Tuning a minibinder against a phage adenylate kinase

The starting design is a helical minibinder of 77 residues, set against an adenylate kinase from an unclassified Caudoviricetes virus. All structures and outcomes here are model predictions, with no experiments behind them.

Target sequence: MKIALTGKMRSGKDTVACMLTDDFTFTKVAFSDGIWETIKIVLPECLEAGVKPRGALIDVGQALREKFPTVWIDYTDREIRVLGDENVIITDCRQINEYEYLKKAGFTIVKVEALEHIRKERMKEKGEIIPDELFNNVTERTVDMLKADYIIHNNSTYHNLLGEVKDFYKWYFLHHTPDIKYMKLLKERGLYADREVHDS

Starting design: MTPLLRQFIAELEELGREYTADGDYSFEQRKRLQKAMERLQGRFAAEVSSEEERRQLVSILVDGSQEILRAAYRKAQ

Here is the predicted structure of the unmutated complex.
């Protein structure tokens, strides 16, 4: 299963990602992984335990992307290929070319959605003071432009959100296994064997 | 519950026992167990005889796999 999560600020996207990694054993992969490895190898002085090197991530990411527009996507694609049939989750899709890659690579796009007033309440509860212009910035508007295959709603409790994640998981398997009519067609054409006698 | 679904539950539980028999509760072993359960569901999906049975098979995978993984983690504590 290959899943990409999208969602606006304080929609609960990170909570859903943790549920998938912890309860359903997904491996998290990021388009930024190649940038992190580049910093680790050539700029290790920018790394401090527990501190995200945001400036270095931006500078390295942009510098190579200007010359090689798909470099970080290509790095991530190679990572995913090494994982084989593992369940994979990506949560940092921010650009249209990343979205187009995810569609081509067979990722299911899942949007985590919460009502605007609930997201604002969550920001306030965490002591986050975010001006309206940042709340509706270009990154947040980009989320609206990405078409999702499924929407998880996070307007209630943590327990209810886990139920929403389970419902997505059930939907996924129902959409990626043939229905009974299609299975009968495959068997009729000799493309899918019947298991009526497997211990003969 | 149908005989097919009862067999699926029994085989899911056997997978849980098999993958934890040596006391390996690592994240890597959990990944292998989760993939094994998903592959088992795929095999049983070819044998279902109704849309209701197909939906129940998926529900059993999702709820049963979470219970098996949770039980294995609790024993590791």
């Amino acid at each position: 299963m290959k899943i990409a999560l999208t969602g606006k600020m304080r929609s609960g996207k990170d909570t859903v990602a943790c549920m998938l990694t912890d309860d359903f054993t997904f491996t998290k992969v990021a388009f930024s992984d190649g940038i992190w490895e580049t910093i680790k190898i050539v700029l290790p002085e920018c790394l401090e335990a527990g501190v995200k090197p945001r400036g270095a991530l931006i500078d390295v990411g942009q510098a190579l992307r200007e010359k090689f527009p798909t470099v970080w996507i290509d790095y991530t694609d190679r990572e995913i290929r090494v994982l084989g049939d593992e369940n994979v989750i990506i949560t940092d899709c921010r650009q249209i070319n990343e979205y187009e890659y995810l569609k081509k690579a067979g990722f299911t796009i899942v949007k985590v959605e919460a009502l605007e007033h609930i997201r604002k309440e969550r920001m306030k509860e965490k002591g986050e003071i975010i001006p309206d212009e940042l709340f509706n910035n270009v990154t947040e508007r980009t989320v609206d432009m990405l078409k999702a295959d499924y929407i998880i709603h996070n307007n209630s409790t943590y327990h209810n959100l886990l139920g929403e994640v389970k419902d997505f998981y059930k939907w996924y398997f129902l959409h990626h296994t043939p229905d009974i009519k299609y299975m009968k067609l495959l068997k009729e054409r000799g493309l899918y064997a019947d298991r009526e006698v497997h211990d003969s | 519950m149908t005989p097919l679904l009862r067999q699926f539950i029994a085989e899911l539980e056997e997978l849980g026992r098999e993958y934890t028999a040596d006391g390996d509760y690592s994240f890597e072993q959990r990944k292998r167990l989760q993939k094994a359960m998903e592959r088992l569901q795929g095999r049983f999906a070819a044998e279902v005889s109704s849309e209701e049975e197909r939906r129940q098979l998926v529900s059993i995978l999702v709820d049963g796999s979470q219970e098996i993984l949770r039980a294995a983690y609790r024993k590791a504590q």

The binder meets the target mainly with its second and third helices. Helix 2 runs past the target's loops around Thr25 and Asp85 to Asn87. Helix 3 lies along the target helix carrying Lys166, Tyr169, Lys170, Phe173 and Leu174. Each step changes the binder and is compared with the baseline, the best design so far.

What happens with Arg70→Leu, on helix 3?

Result: Predicted affinity is about the same. Neither side chain makes steady contact with the target in this pose, so removing the charge has little to disturb. The starting design remains the baseline.

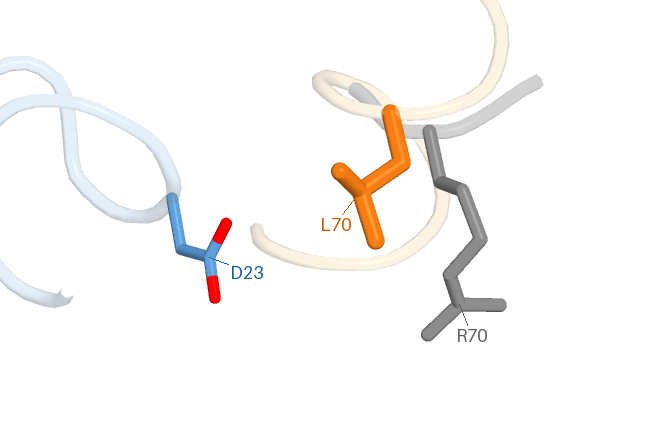
Arg70→Leu near target Asp23, with the old side chain gray, the new one orange and the target blue. Throughout, dashed lines are the polar contacts of just the one model drawn; a bond that most other predictions lack is treated as absent in the text.

How do Arg54→Tyr, Arg55→Ile and Leu69→His fare together?

Result: The modelled interaction gets weaker, and the changes are dropped. Arg54 hydrogen-bonds to the target backbone at Leu174 and Thr177 and rests against Asp179. Tyrosine finds the backbone of target Phe173 and keeps a bond to Thr177, but loses the Asp179 contact, while binder Glu51 loses its bond to target Ile180. Ile55 still meets target Leu174, and His69 only grazes the surface. Removing a positive charge beside an aspartate may contribute, though no change is isolated.

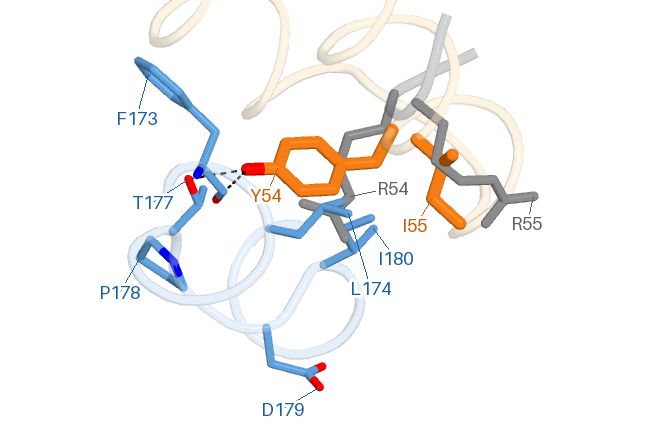
Arg54→Tyr and Arg55→Ile beside target Phe173, Leu174, Thr177 and Asp179.

What about Phe44→Trp, Ser50→Ala and Glu51→His?

Result: This variant is predicted to bind much more weakly and is set aside. Glu51 lies against target Ile180 and hydrogen-bonds to its backbone. Histidine does neither, merely brushing target Glu196, and the pose shifts. Trp44 and Ala50 make no steady target contact. Glutamate's bond may be worth its awkward closeness to target Asp179, although the bulky tryptophan could also disturb the binder itself.

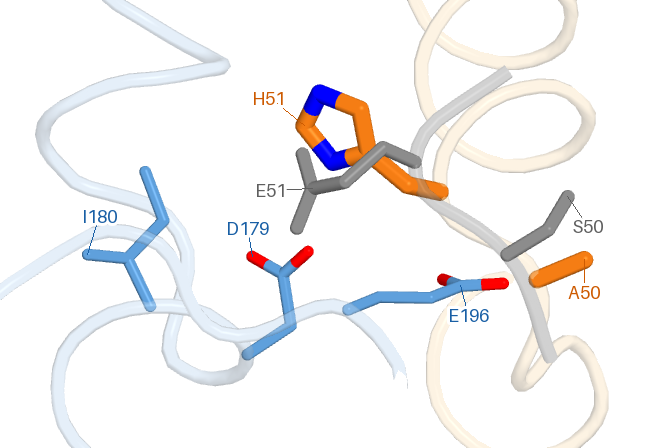
Glu51→His and Ser50→Ala near target Asp179, Ile180 and Glu196.

Next, what do Arg30→Gln, Ser59→Glu and Val62→Gln do?

Result: Predicted affinity falls sharply, and the model cannot place the binder reliably. In the baseline, which stays, Val62 nestles among target Phe24, Lys166, Tyr169 and Lys170. Aromatic rings and the greasy stems of lysines suit a compact nonpolar residue, so glutamine is a plausible misfit. However, Arg30's bond to the backbone of target Asp22 is also at stake, as is Ser59's light touch on Lys170.

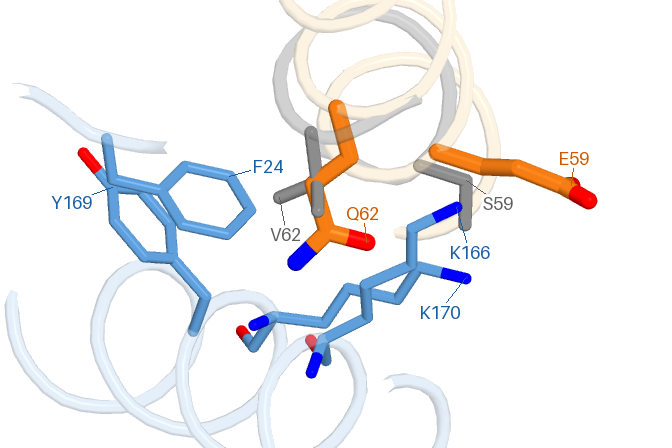
Val62→Gln and Ser59→Glu laid onto the baseline pose, with target Phe24, Lys166, Tyr169 and Lys170.

Where do Phe27→Val, Lys31→Tyr and Ser59→Tyr lead?

Result: The combination is computed to be strongly unfavorable and is not kept. Valine hardly reaches target Thr25, which Phe27 rests on. Tyr31 hydrogen-bonds to the target backbone at Asp85 and Glu86 but gives up lysine's salt bridge with Glu86. Tyr59 leans on target Lys170, and the pose moves. The acidic loop may prefer a positive partner, though any of these changes could be responsible.

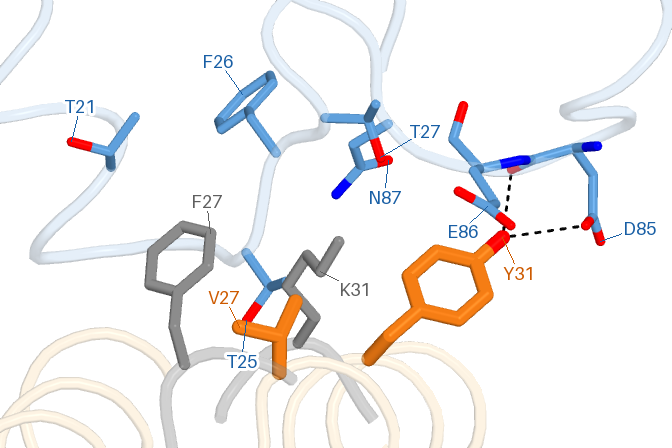
Lys31→Tyr and Phe27→Val near target Thr25, Asp85, Glu86 and Asn87.

What is the effect of Val48→Ala, in the loop between helices 2 and 3?

Result: The modelled interaction is essentially unchanged, so the baseline stands. Valine sits against target Ile180, which the shorter alanine only skims. This nonpolar contact apparently contributes little.

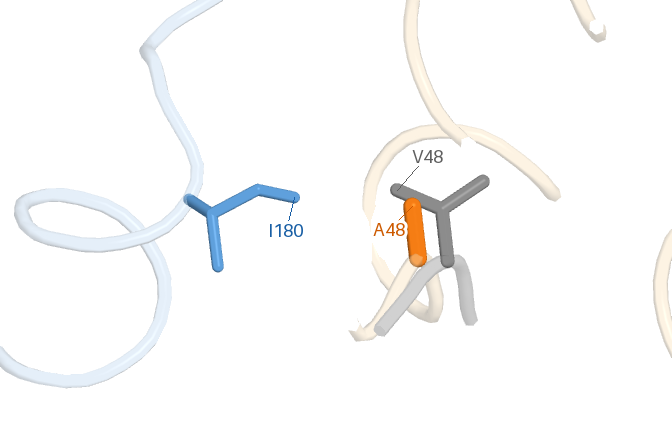
Val48→Ala beside target Ile180.

And Ala46→Lys, near the end of helix 2?

Result: The design is predicted to bind more tightly and becomes the baseline. Alanine scarcely reaches the target, whereas lysine lies against target Met183, Tyr192 and Asp194, and its backbone hydrogen-bonds to Lys187. A long carbon stem with a charged tip plausibly suits this mix of nonpolar and acidic surface. Farther away, binder Leu69 and Arg70 settle onto target Phe24 and Asp23, while binder Arg30 loses its bond to Asp22.

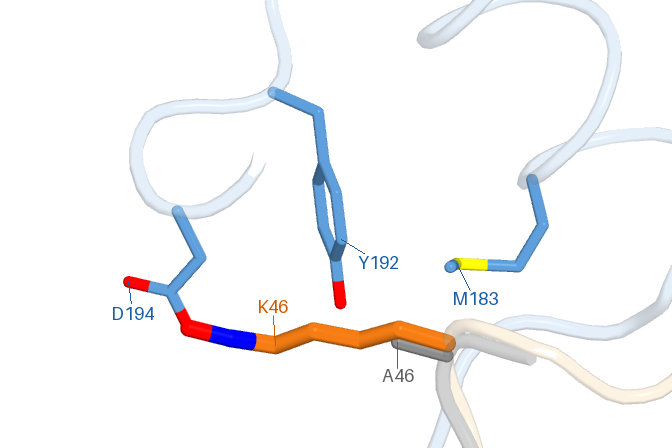
Ala46→Lys with target Met183, Tyr192 and Asp194.

What comes of adding Glu14→Ala, Gln41→Arg and Leu61→Phe?

Result: Predicted affinity is higher, and all three changes enter the baseline. Gln41 only brushes target Phe173, but arginine lies against the ring and hydrogen-bonds to target Thr177. Phe61 keeps leucine's contact with Phe173, now ring against ring. Position 14 stays clear of the target. Fuller coverage of Phe173 is a reasonable explanation, but the credit belongs to the group.

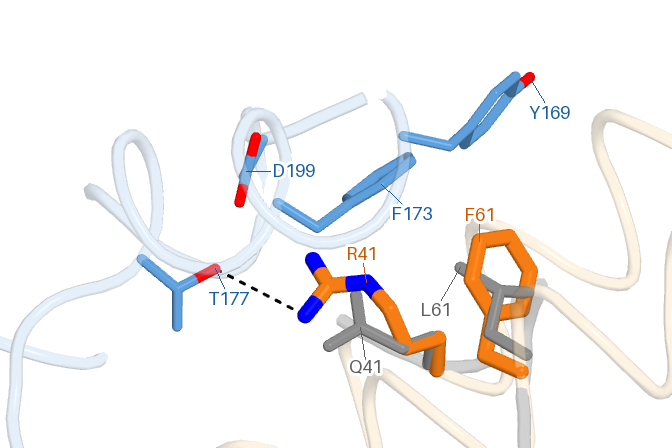
Gln41→Arg and Leu61→Phe around target Tyr169, Phe173 and Thr177.

How does Arg70→Leu behave on this baseline?

Result: There is no appreciable change in predicted affinity, and arginine stays. Arg70 now forms a salt bridge with target Asp23. Leucine keeps the touch but loses the charge pairing, which suggests that this bridge at the edge of the site is worth little.

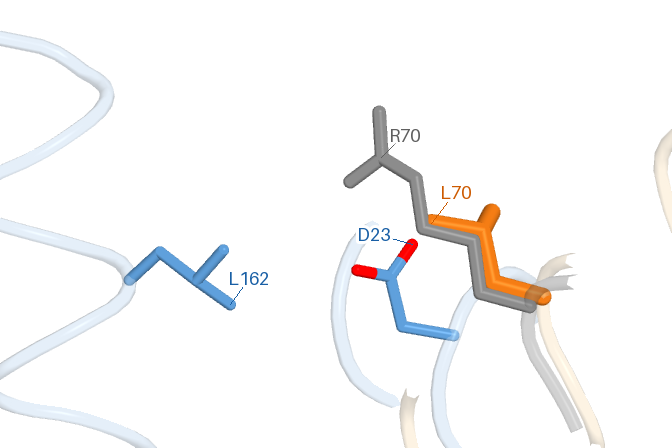
Arg70→Leu near target Asp23 and Leu162.

What does Met37→Ile, within helix 2, do?

Result: The modelled interaction gets stronger, and Ile37 is carried forward. Neither residue has steady contact with the target, so direct contacts cannot explain it. Elsewhere, binder Phe61 gains contact with target Tyr169, and binder Val62 and Ser65 close on target Phe24, while binder Asp63 loses its salt bridge with Lys170. The branched, less flexible isoleucine may adjust how the binder's helices sit together.

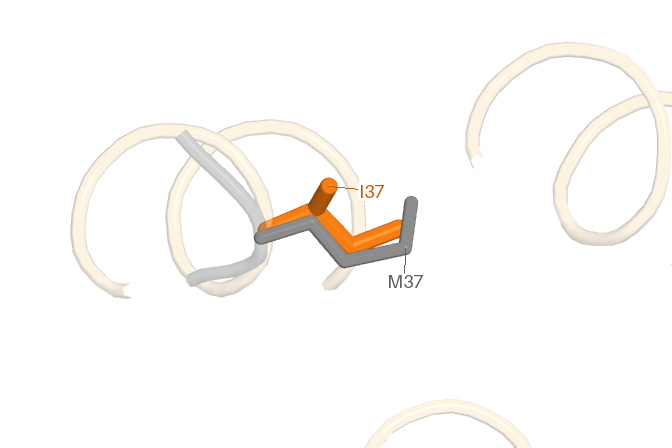
Met37→Ile, with no target residue close enough to draw.

How do Phe61→Val, Asp63→Ala and Arg70→Gln turn out?

Result: Together they are computed to be highly unfavorable, leaving no dependable pose, and the baseline holds. They remove the ring lying on target Tyr169 and Phe173, along with the charges paired with target Lys166 and Asp23. Since Arg70 has already proved replaceable, suspicion falls mainly on positions 61 and 63, which this step cannot separate.

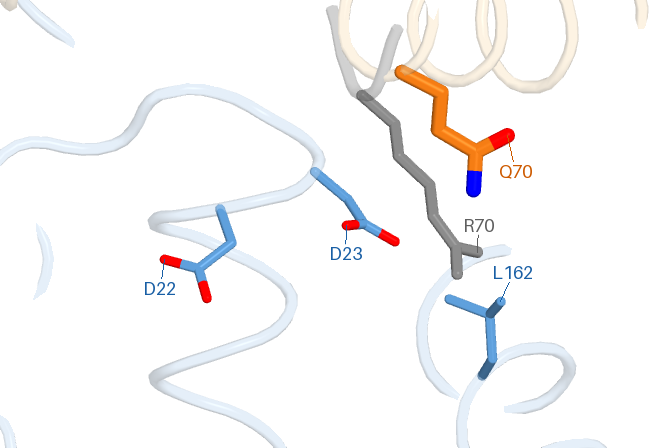
Arg70→Gln laid onto the baseline pose, near target Asp22, Asp23 and Leu162.

What follows from Leu4→Val, Glu47→Asp and Asp63→Glu?

Result: Predicted affinity stays level, and none is adopted. Positions 4 and 47 have no steady target contact before or after. The longer Glu63 forms salt bridges with both target Lys166 and Lys170, where aspartate reaches only Lys166. Either acid seems to serve, perhaps because water competes for these charges.

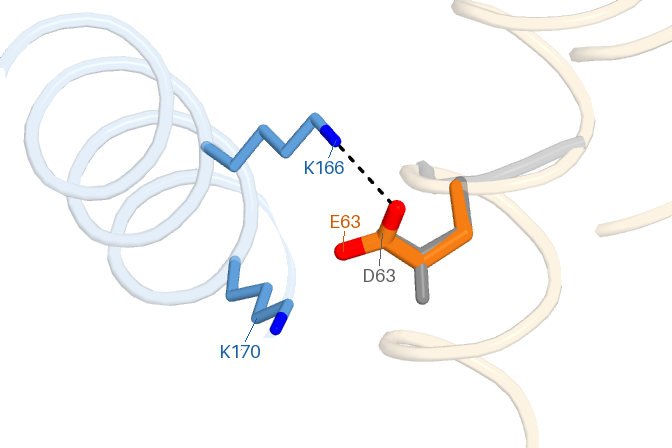
Asp63→Glu with target Lys166 and Lys170.

What about reversing a charge with Arg43→Asp?

Result: The variant is predicted to bind about as well as the baseline, which keeps Arg43. In the starting design this arginine sits close to the like charge of target Arg195, but by now neither it nor aspartate engages the target steadily. There seems to be little repulsion to relieve.

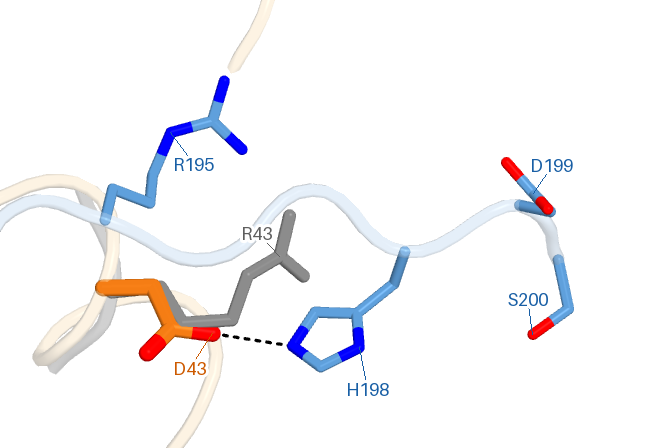
Arg43→Asp near target Arg195, His198, Asp199 and Ser200.

What happens with Gln34→Ala, in the middle of helix 2?

Result: The change is computed to be roughly neutral and is not kept. Gln34 hydrogen-bonds to target Asn87 and to the backbone of Phe24 and Thr25, while alanine just grazes Phe24. Those bonds may do little more than replace bonds to water, and a new contact between binder Glu38 and target Phe173 could offset some loss.

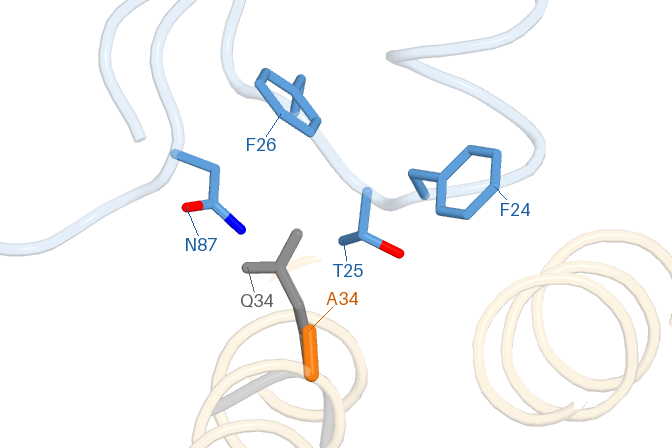
Gln34→Ala beside target Phe24, Thr25, Phe26 and Asn87.

How does Val58→Glu, on helix 3, fare?

Result: Predicted affinity is far lower, and the model finds no trustworthy placement. Val58 fits against target Lys170, Phe173 and Leu174. Glutamate would press a charge onto this largely nonpolar patch, and the cost of shedding its water probably outweighs any attraction to the lysine. Here a single change is enough to upset the complex, and valine stays.

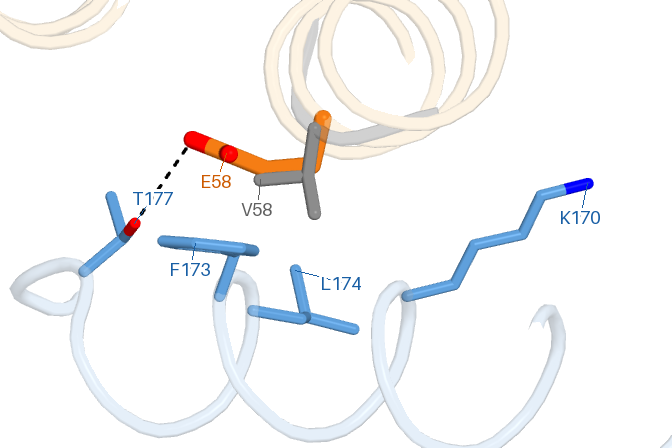
Val58→Glu with target Lys170, Phe173, Leu174 and Thr177.

What does Arg70→Lys do?

Result: The modelled interaction holds steady, as does the baseline. Lysine reproduces arginine's contact and salt bridge with target Asp23. Together with the leucine variants, this marks position 70 as tolerant.

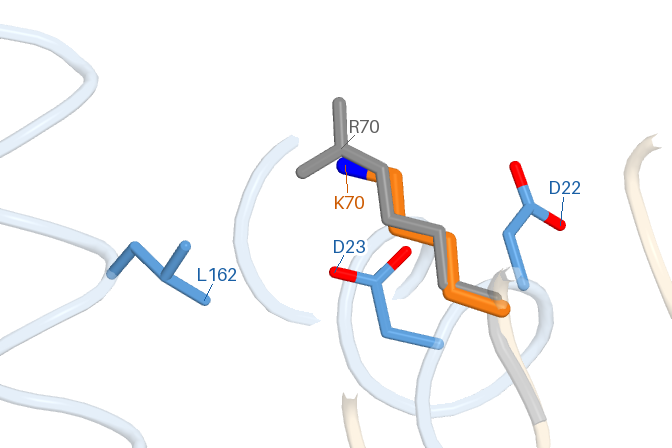
Arg70→Lys near target Asp22, Asp23 and Leu162.

And what of its neighbor, Leu69→Phe?

Result: This variant is predicted to bind more weakly and is dropped. Leucine rests on target Phe24, but the larger ring meets Asp23 instead. Binder Ser65 also loses Phe24, and binder Tyr73 loses its hydrogen bond to target Asp22. The ring may fit poorly here and displace the helix end. Histidine at this position also belonged to a variant with lower predicted affinity, though alongside other changes.

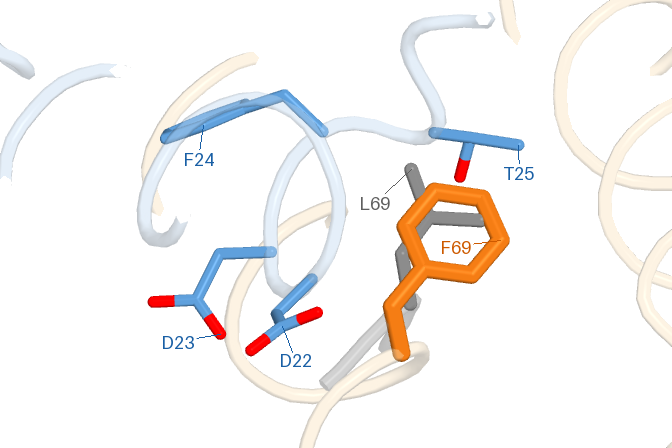
Leu69→Phe beside target Asp22, Asp23, Phe24 and Thr25.

The best design overall carries Glu14→Ala, Met37→Ile, Gln41→Arg, Ala46→Lys and Leu61→Phe. It is predicted to bind much more tightly than the starting design, and the model is confident about its interface.

Final design: MTPLLRQFIAELEALGREYTADGDYSFEQRKRLQKAIERLRGRFAKEVSSEEERRQLVSIFVDGSQEILRAAYRKAQ

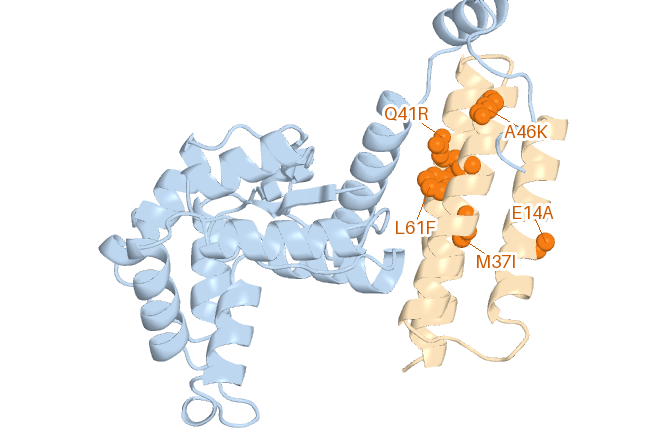
The final complex, with the target pale blue, the binder pale orange and the changed side chains as orange spheres.

So what does this target want? The predictions favor nonpolar side chains on helix 3, covering target Phe24, Tyr169, Phe173 and Leu174. The clearest evidence is for compact valine at binder position 58 and leucine at 69. Val62, and Phe61 with Arg41 around target Phe173, fit the same picture, though they are tested only in groups. Single changes also favor the long Lys46 reaching toward target Tyr192, and Ile37, which appears to act indirectly.

Around that center, the favored designs keep binder Phe27 on target Thr25, Lys31 paired with target Glu86, Glu51 and Arg54 bonded to the target backbone between Leu174 and Ile180, and an acid at 63 facing target Lys166. These too rest on grouped changes. Binder positions 34, 43, 48 and 70 tolerate the substitutions tried, even where hydrogen bonds or a salt bridge disappear.

The predictions disfavor a negative charge at 58 and an aromatic ring at 69. More tentatively, they argue against a polar residue at 62, a small one at 61, and giving up the charged side chains at 31, 51 and 54.